# Mutating a minibinder against a Shewanella CBS domain protein

The target was a CBS domain containing protein from Shewanella.

Target sequence: MPIIIADIMCTRVVTVEMDDRLTVAKDIFEQANFHHLLVLDEYKLEGVLSERDLLRAISPNLGNGAETSKDLETLQKRIHQVMTRNPVTVAPYVSLDVASRTLLEHNIGCLPVLENGDLVGIVTWKDLLRAYCAHNEVNQSEC

Starting binder: SKVREVYEEVLEIFRKALERYGSEWIEIFLIVLRAYYELFEEEKEEETEEEEEEREERFIKKLKRLRDTFEKQLRLNQ

The predicted pose of the binder on its target:
């Protein structure tokens, strides 16, 4: 049986909402080891916000001696103004290889996982690599 | 206030879950919850009584959506 996304996806997904201020995303990324947030409109997946997208949208002067009130205003932007809309998603039943090809073909780093329109997880390129590495370890005849 | 009551209810739900499961993922929900409340408090500027009630109703709905999202994901992990 091939490895499917349901076996490796992270079901503990952190989400934000379209009308949230970038401040919320910044606070999350400062505390977390992940680099993507899934963006909802109420309960519906609408987009993805990467840490890179956030950093491009806010002032580089935030948190240093050159900070001004205008720099602080960049945090007042709404997530929907910065996020990637219409994200590419996968079903939980697709194989590891299909998901990997999807990431490569779209030049993206994460895939929200939807089942019957419901957000059920997220998988990143690191998750895929980790799964490949674990699979290779199981297949090796080592002591 | 009604906002404070809902905030404290959601906070207690997240806090109890954190005690039971001890997950970093739950801590991030607490970060989001606190950030939402702080931003709500900072936006109390020029409001009529009607505008305040509408803002409070929207914020209460936002808190309940955060709770619902958390509880749905908690069920998926069981």
């Amino acid at each position: 049986m091939p490895i499917i996304i349901a076996d490796i996806m992270c079901t503990r997904v952190v989400t934000v909402e379209m009308d949230d201020r970038l401040t919320v995303a910044k606070d999350i990324f400062e505390q977390a080891n992940f680099h993507h947030l899934l963006v909802l409109d109420e309960y519906k997946l609408e987009g993805v916000l990467s840490e890179r997208d956030l950093l491009r949208a806010i002032s580089p002067n935030l948190g240093n001696g050159a900070e001004t009130s205008k720099d602080l205003e960049t945090l007042q932007k709404r997530i929907h103004q910065v996020m990637t809309r219409n994200p590419v998603t996968v079903a939980p039943y697709v194989s590891l290889d299909v998901a990997s090809r999807t990431l490569l073909e779209h030049n993206i780093g994460c895939l929200p996982v939807l089942e019957n329109g419901d957000l059920v997880g997220i998988v990143t390129w690191k998750d895929l690599l980790r799964a490949y590495c674990a699979h290779n370890e199981v297949n090796q005849s080592e002591c | 206030s009604k906002v404070r009551e809902v905030y404290e209810e959601v906070l207690e739900i997240f806090r109890k879950a954190l005690e039971r499961y001890g997950s970093e993922w739950i801590e991030i929900f607490l970060i989001v919850l606190r950030a939402y409340y702080e931003l709500f408090e900072e936006e109390k500027e020029e409001e009529t009584e009607e505008e305040e009630e509408e803002r409070e109703e929207r914020f209460i709905k936002k808190l309940k959506r955060l709770r619902d999202t958390f509880e749905k994901q908690l069920r998926l992990n069981q």

Every structure and every effect on binding described here was predicted computationally, not measured.

## Variant 1: Trp25 to Phe, Ile31 to Asp

On the binder's second helix, Trp25 lay against target Arg12, and Ile31 against target Asp27 and Gln31. With Phe and Asp in their places, the design was predicted to bind far worse. Phe25 still met target Arg12 and Asp31 hydrogen-bonded to target Gln31, but binder Ile28 lost target Ala32. A smaller ring and a negative charge near target Asp27 may both have hurt.

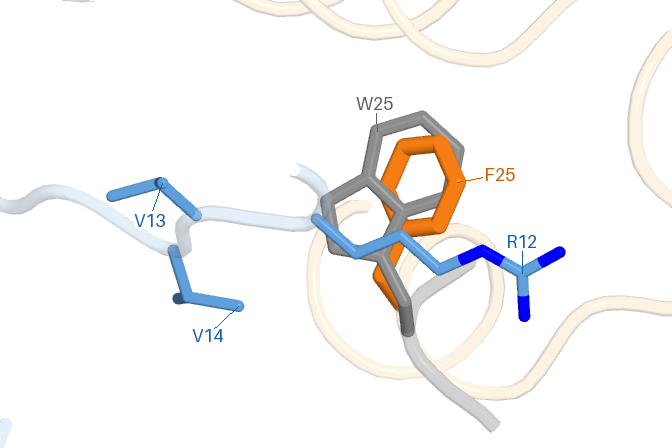
Trp25 to Phe beside target Arg12, Val13 and Val14, with the old side chain gray, the new one orange and target residues blue. Throughout, dashed lines are the polar contacts of just the one model drawn; the description keeps to bonds found in a majority of the models.

## Variant 2: Tyr36 to Glu, Leu76 to Ile

Binder Tyr36 hydrogen-bonded to target Asp20 and covered target Val24, while Leu76, on the third helix, grazed target Leu119 and Val120. Predicted binding became far worse, and the binder could not be placed reliably. Trading an aromatic hydrogen-bond donor for a carboxylate beside an aspartate was the likelier cause.

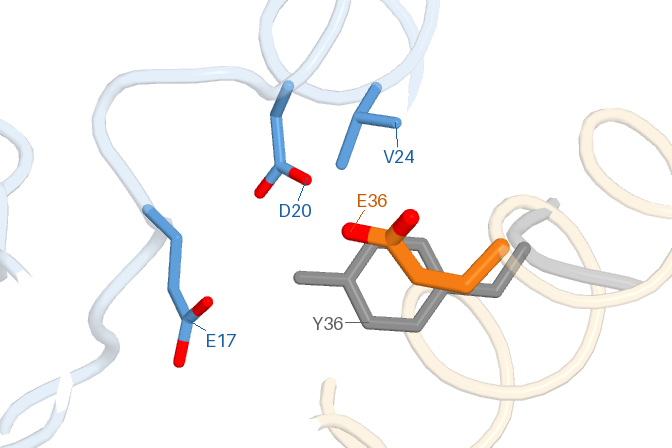
Tyr36 to Glu near target Glu17, Asp20 and Val24.

## Variant 3: Lys62 to Arg, Asp68 to Pro, Lys72 to Ile

Along the binder's third helix, Lys62 formed salt bridges with target Glu17, Asp19 and Asp20, Asp68 hydrogen-bonded to target Tyr43, and Lys72 paired with target Asp118. This variant was predicted to bind far worse, with no trustworthy complex. Proline probably disrupted the helix, and isoleucine could not replace a salt bridge.

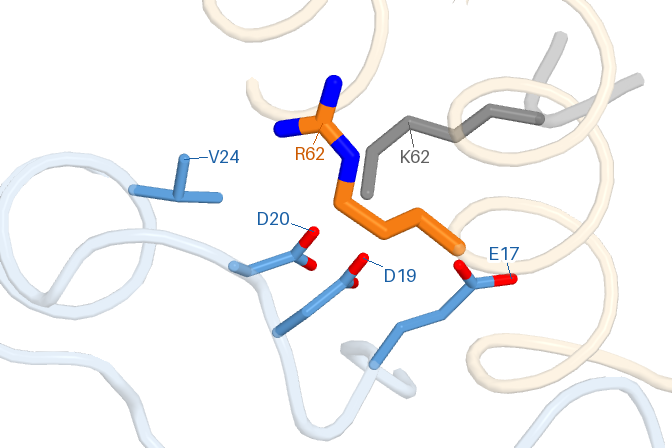
Lys62 to Arg, overlaid on the earlier pose, with target Glu17, Asp19 and Asp20.

## Variant 4: Leu39 to Asp, Leu76 to Arg

Binder Leu39 rested on target Arg21, and Leu76 had only its glancing contacts. The pair was predicted to bind better and became the running best. Asp39 touched target Arg21 and Val24, and Arg76 reached target Thr11. Binder Ala35 gained target Val24, while binder Ile31 replaced binder Ile28 against the target's own Ile28. An acid near target Arg21 may have been favorable, as may arginine's longer reach, but neither was tested alone.

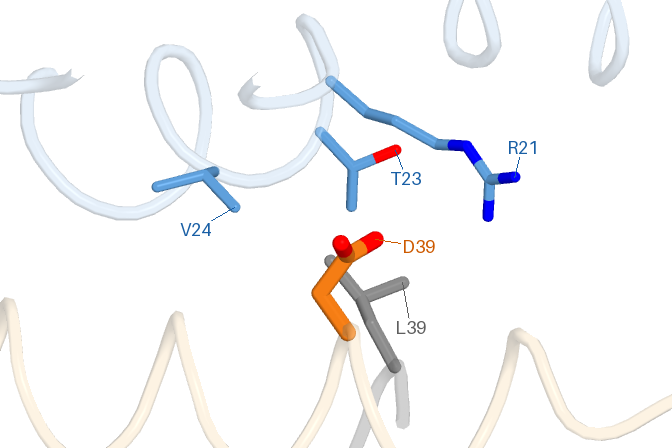
Leu39 to Asp beside target Arg21, Thr23 and Val24.

## Variant 5: Ile31 to Val, Tyr36 to Met, Gln73 to Phe

Binder Ile31 touched target Ile28 and Gln31, Tyr36 held target Asp20 and Val24, and Gln73 hydrogen-bonded to the backbone of target Val13. Modelled binding was far worse than for the running best, and the placement was uncertain. Two hydrogen-bonding side chains disappeared as position 31 shrank, so any of the three could have contributed.

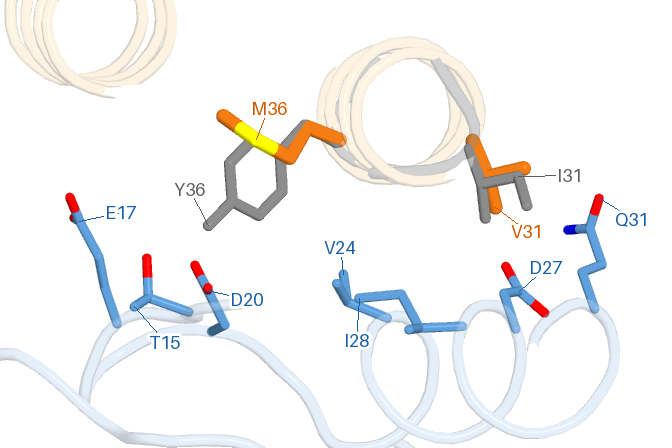
Tyr36 to Met and Ile31 to Val, overlaid on the earlier pose, with target Asp20, Val24, Ile28 and Gln31.

## Variant 6: Phe29 to Trp, Ala35 to Gln, Gln73 to Phe

Binder Phe29 only brushed target Val13, Ala35 sat on target Val24, and Gln73 contacted target Arg12 and Val13. The combination was predicted to bind better, and all three mutations joined the running best.

Trp29 hydrogen-bonded to the backbone of target Val13 and leaned on target Val14. Gln35 stayed on target Val24, and Phe73 covered target Val13, Leu119 and Val120. Binder Trp25 also gained hydrogen bonds to the backbone of target Arg12 and Val13, although Asp39 lost target Arg21. Plausibly, the tryptophans satisfied the backbone that Gln73 had released while phenylalanine buried a hydrophobic patch.

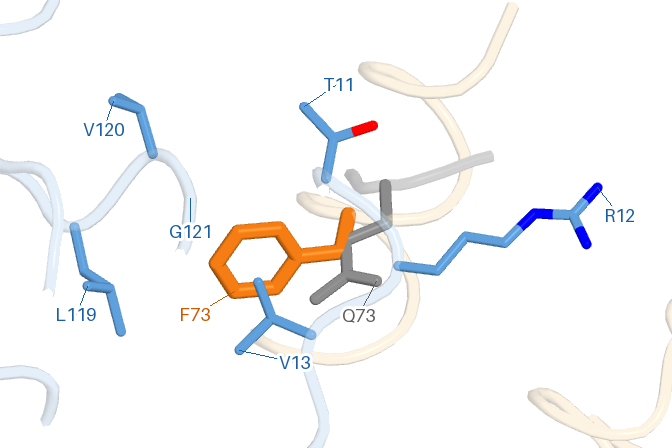
Gln73 to Phe among target Val13, Leu119 and Val120.

## Variant 7: Glu12 to Arg, Glu27 to Arg, Thr48 to Ser

Binder Glu12, in the first helix, and Thr48, in a loop, had no lasting target contacts, and Glu27 skimmed target Gln31. Predicted binding was essentially unchanged, and the mutations were not kept. None of the new residues consistently engaged the target, which probably explained the indifference.

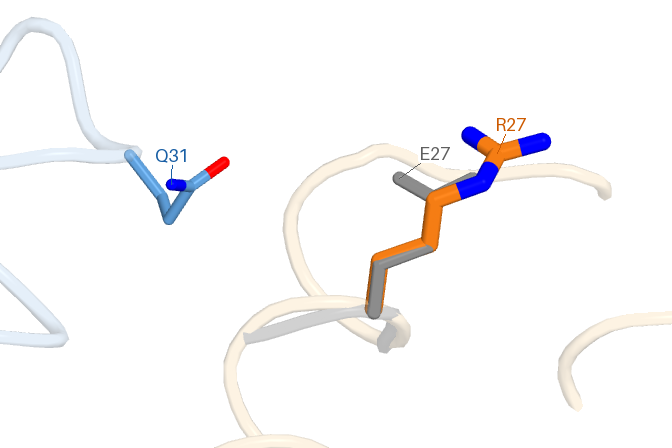
Glu27 to Arg near target Gln31.

## Variant 8: Trp25 to Asp, Glu27 to Arg, Leu66 to Trp

Binder Trp25 gripped target Arg12 and Val13, Glu27 was peripheral, and Leu66 made no regular contact. The prediction was for far worse binding. Asp25 formed a salt bridge with target Arg12 and Trp66 reached target Thr15, but binder Trp29 lost its backbone hydrogen bond and Lys72 let go of target Asp118 and Leu119. The new charge pair apparently could not replace the indole.

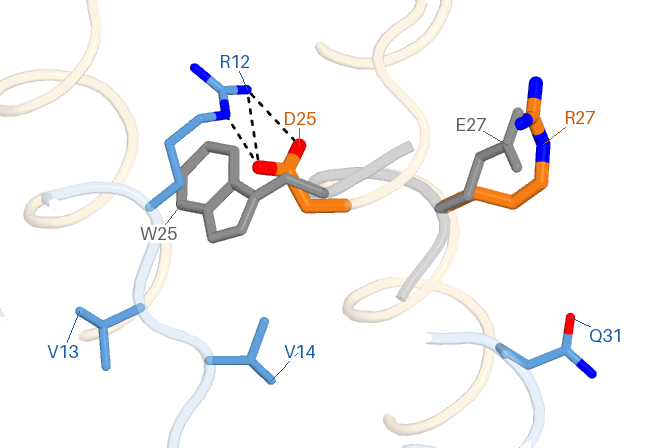
Trp25 to Asp and Glu27 to Arg with target Arg12, Val13 and Gln31.

## Variant 9: Arg65 to Trp, Phe73 to Tyr, Arg76 to Gly

Binder Arg65 paired with target Glu17 and lay along target Glu42 and Tyr43. Phe73 covered its hydrophobic patch, and Arg76 by now bridged to target Glu115 and touched target Val120. The variant was expected to bind far worse, and no dependable arrangement emerged. Removing two salt bridges probably mattered, and glycine may have loosened the helix.

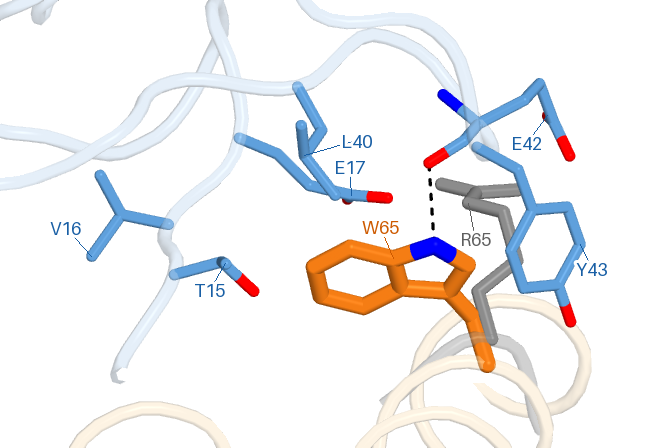
Arg65 to Trp beside target Glu17, Glu42 and Tyr43.

## Variant 10: Glu27 to Arg, Leu66 to Trp

Binder Glu27 scarcely reached target Gln31, and Leu66 had no steady partner. This pair was predicted to bind worse. Arg27 hydrogen-bonded to target Gln31, which binder Ile31 no longer touched, and Trp66 met target Thr15. Since Arg27 had been tolerated in variant 7, the bulky Trp66 was the stronger suspect. The steeper fall in variant 8 pointed to an additional cost from Asp25.

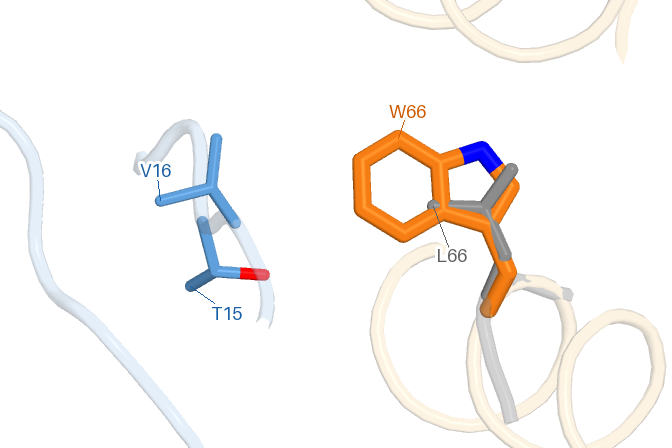
Leu66 to Trp near target Thr15 and Val16.

## Variant 11: Val32 to Thr, Tyr36 to Met

Binder Val32 pressed against target Ile28, and Tyr36 against target Asp20 and Val24. Computed binding was far worse. The binder adopted a different pose, with Thr32 on target Leu129 and Met36 on target Cys133. Adding a hydroxyl to a nonpolar contact while removing the tyrosine likely undermined the original site.

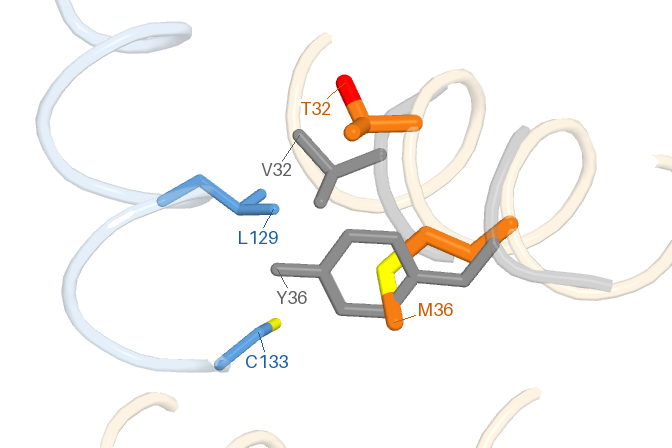
Tyr36 to Met and Val32 to Thr by target Leu129 and Cys133, with the old binder overlaid on the new pose.

## Variant 12: Trp29 to Val, Glu43 to Trp

Binder Trp29 engaged target Val13 and Val14, and Glu43 formed a salt bridge with target Arg21. The result was predicted to bind far worse and lacked a convincing pose. Valine could not supply the indole's hydrogen bond, nor tryptophan the charge, so the second helix may have lost anchors at both ends.

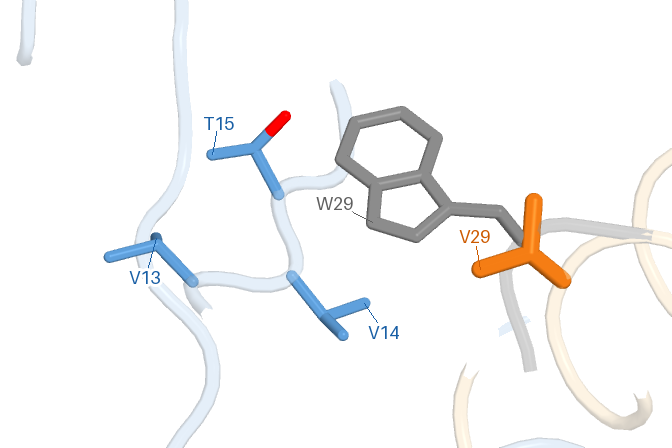
Trp29 to Val, overlaid on the earlier pose, with target Val13, Val14 and Thr15.

## Variant 13: Gln35 to Tyr, Tyr36 to Trp

Both binder residues touched target Val24, and Tyr36 also hydrogen-bonded to target Asp20. Enlarging them made predicted binding worse. Tyr35 added target Arg21, while Trp36 kept the hydrogen bond and touched target Glu17 instead of Val24. Two adjacent large rings may have fitted less well, though the contacts gave no clear explanation.

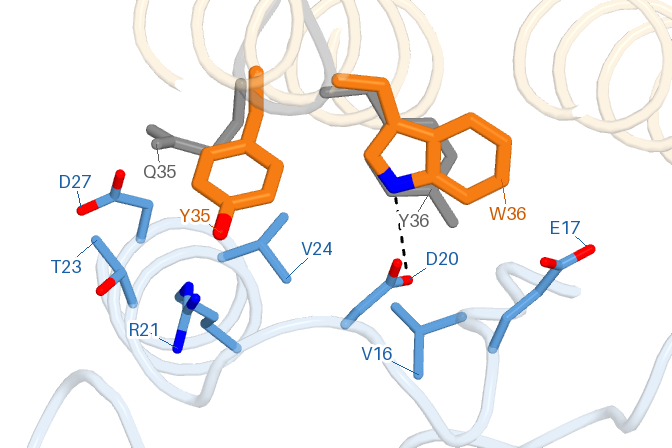
Tyr36 to Trp and Gln35 to Tyr with target Glu17, Asp20, Arg21 and Val24.

## Variant 14: Trp25 to Asp, Tyr36 to Met, Lys44 to Val

Binder Trp25 held target Arg12 and Val13, Tyr36 held target Asp20 and Val24, and the loop residue Lys44 had no stable contact. Far worse binding was predicted, with no reliable docking. Losing two aromatic anchors seemed a likelier cause than the loop mutation.

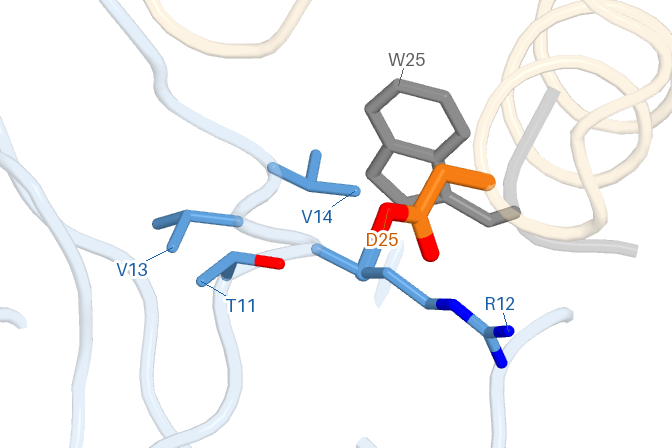
Trp25 to Asp beside target Thr11, Arg12, Val13 and Val14.

## Variant 15: Trp25 to Phe, Ile28 to Leu

Binder Trp25 hydrogen-bonded to the target backbone, and binder Ile28 nestled among target Val14, Ile28, Ala32 and Phe34. These conservative mutations were predicted to make binding far worse. Both new residues kept the same packing partners, but Phe25 made no hydrogen bonds, and binder Asn77 stopped packing against target Thr11. This suggested that the indole NH mattered, although leucine's shape could also have contributed.

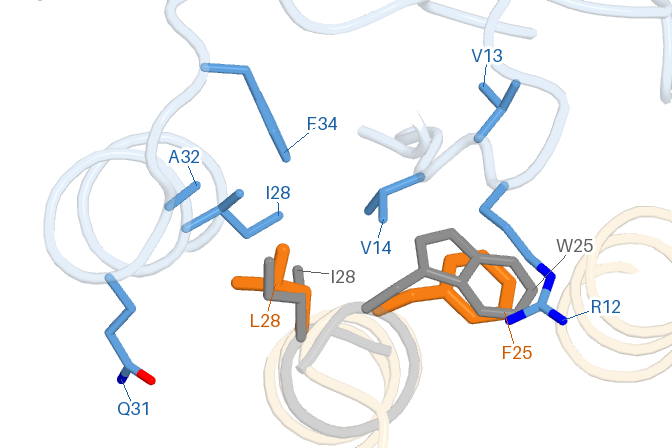
Ile28 to Leu and Trp25 to Phe with target Arg12, Val13, Val14, Ile28, Ala32 and Phe34.

## Variant 16: Trp25 to Ile, Lys62 to Tyr

Binder Trp25 lay on target Arg12 and Val13, and Lys62 paired with target Asp20. The variant was modelled to bind far worse, its position unresolved. The probable cost was giving up backbone hydrogen bonds and a salt bridge together.

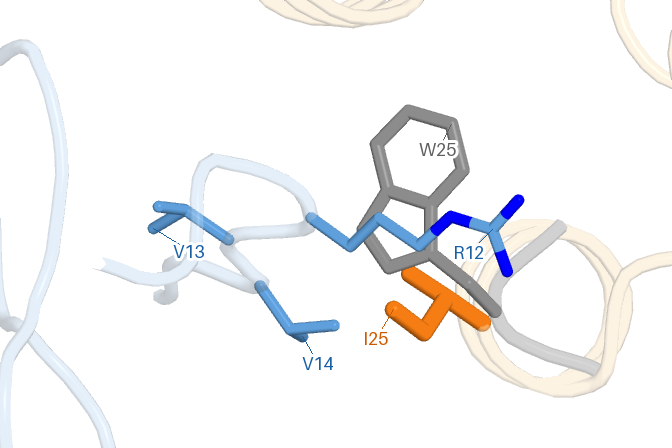
Trp25 to Ile, overlaid on the earlier pose, with target Arg12, Val13 and Val14.

## Variant 17: Gln35 to Arg, Glu43 to Arg, Phe73 to Tyr

Binder Gln35 touched target Val24, Glu43 paired with target Arg21, and Phe73 covered target Val13, Leu119 and Val120. Predicted binding stayed about level, so the running best was retained. Arg35 bridged to target Asp27, Tyr73 hydrogen-bonded to the backbone of target Leu119, and binder Arg76 gained a salt bridge with target Asp118. Repulsion between Arg43 and target Arg21 may have cancelled those gains.

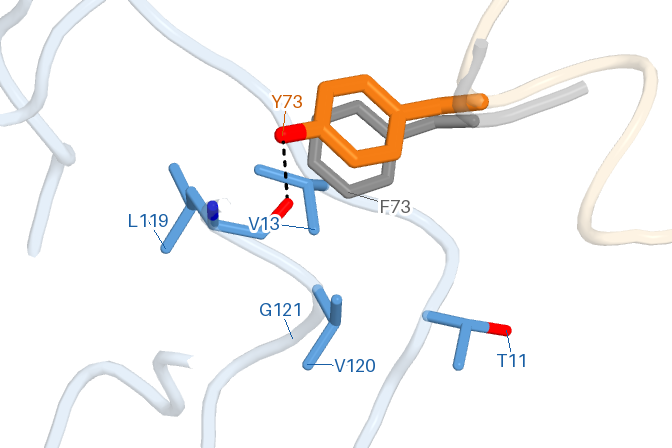
Phe73 to Tyr among target Val13, Leu119 and Val120.

## Variant 18: Lys62 to Leu, Asp68 to Asn, Arg76 to Lys

Binder Lys62 and Arg76 paired with target Asp20 and Glu115 respectively, and Asp68 hydrogen-bonded to target Tyr43. This design was predicted to bind far worse. Asn68 preserved its contacts, but Leu62 merely touched target Glu17, and Lys76 lay on target Thr11 and Val120. The two missing salt bridges were the likeliest reason.

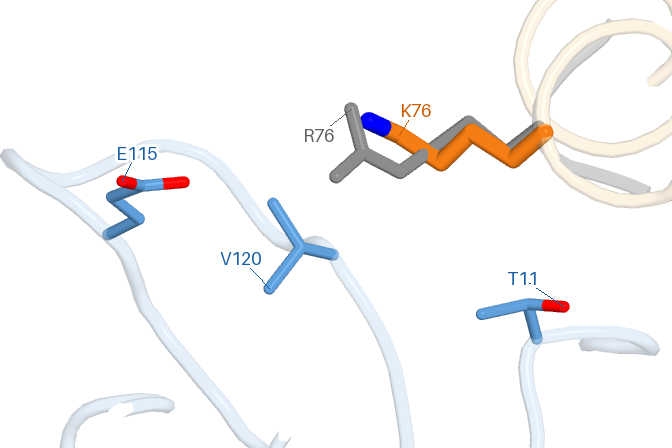
Arg76 to Lys near target Thr11, Glu115 and Val120.

## What this target wants from a binder

The overall best was variant 6, predicted to bind far better than the start, with a confidently modelled interface. It carried Phe29 to Trp, Ala35 to Gln, Leu39 to Asp, Gln73 to Phe and Leu76 to Arg.

Final binder: SKVREVYEEVLEIFRKALERYGSEWIEIWLIVLRQYYEDFEEEKEEETEEEEEEREERFIKKLKRLRDTFEKFLRRNQ

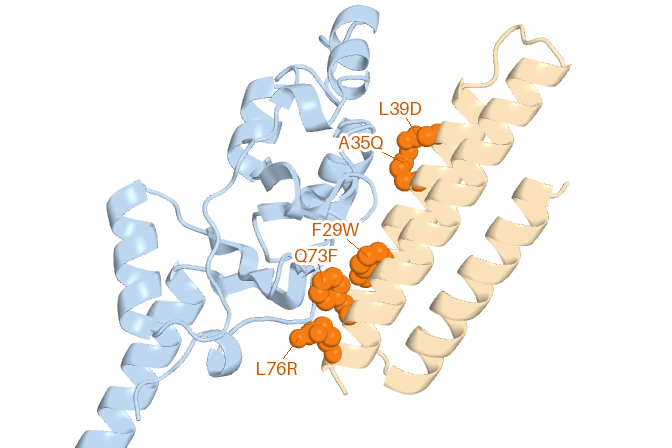
The final complex, with the target pale blue, the binder pale orange and side chains that differ from the start as orange spheres.

Because mutations came in groups, individual roles remained inferences. On the binder's second helix, the predictions favored tryptophans at 25 and 29, combining packing with backbone hydrogen bonds along target Arg12 to Val14. They also favored nonpolar residues at 28, 31 and 32 around target Ile28 and Gln31, tyrosine at 36 for target Asp20 and Val24, and an acid at 43 facing target Arg21.

On the third helix, they favored an aromatic ring at 73 over target Val13 and Leu119, a hydrogen-bonding group at 68 for target Tyr43, and positive charges at 62, 65, 72 and 76 opposite target Asp20, Glu17, Asp118 and Glu115.

The predictions argued against replacing binder Trp25 or Tyr36, stripping those salt bridges, adding bulk at 66 or putting proline in the third helix.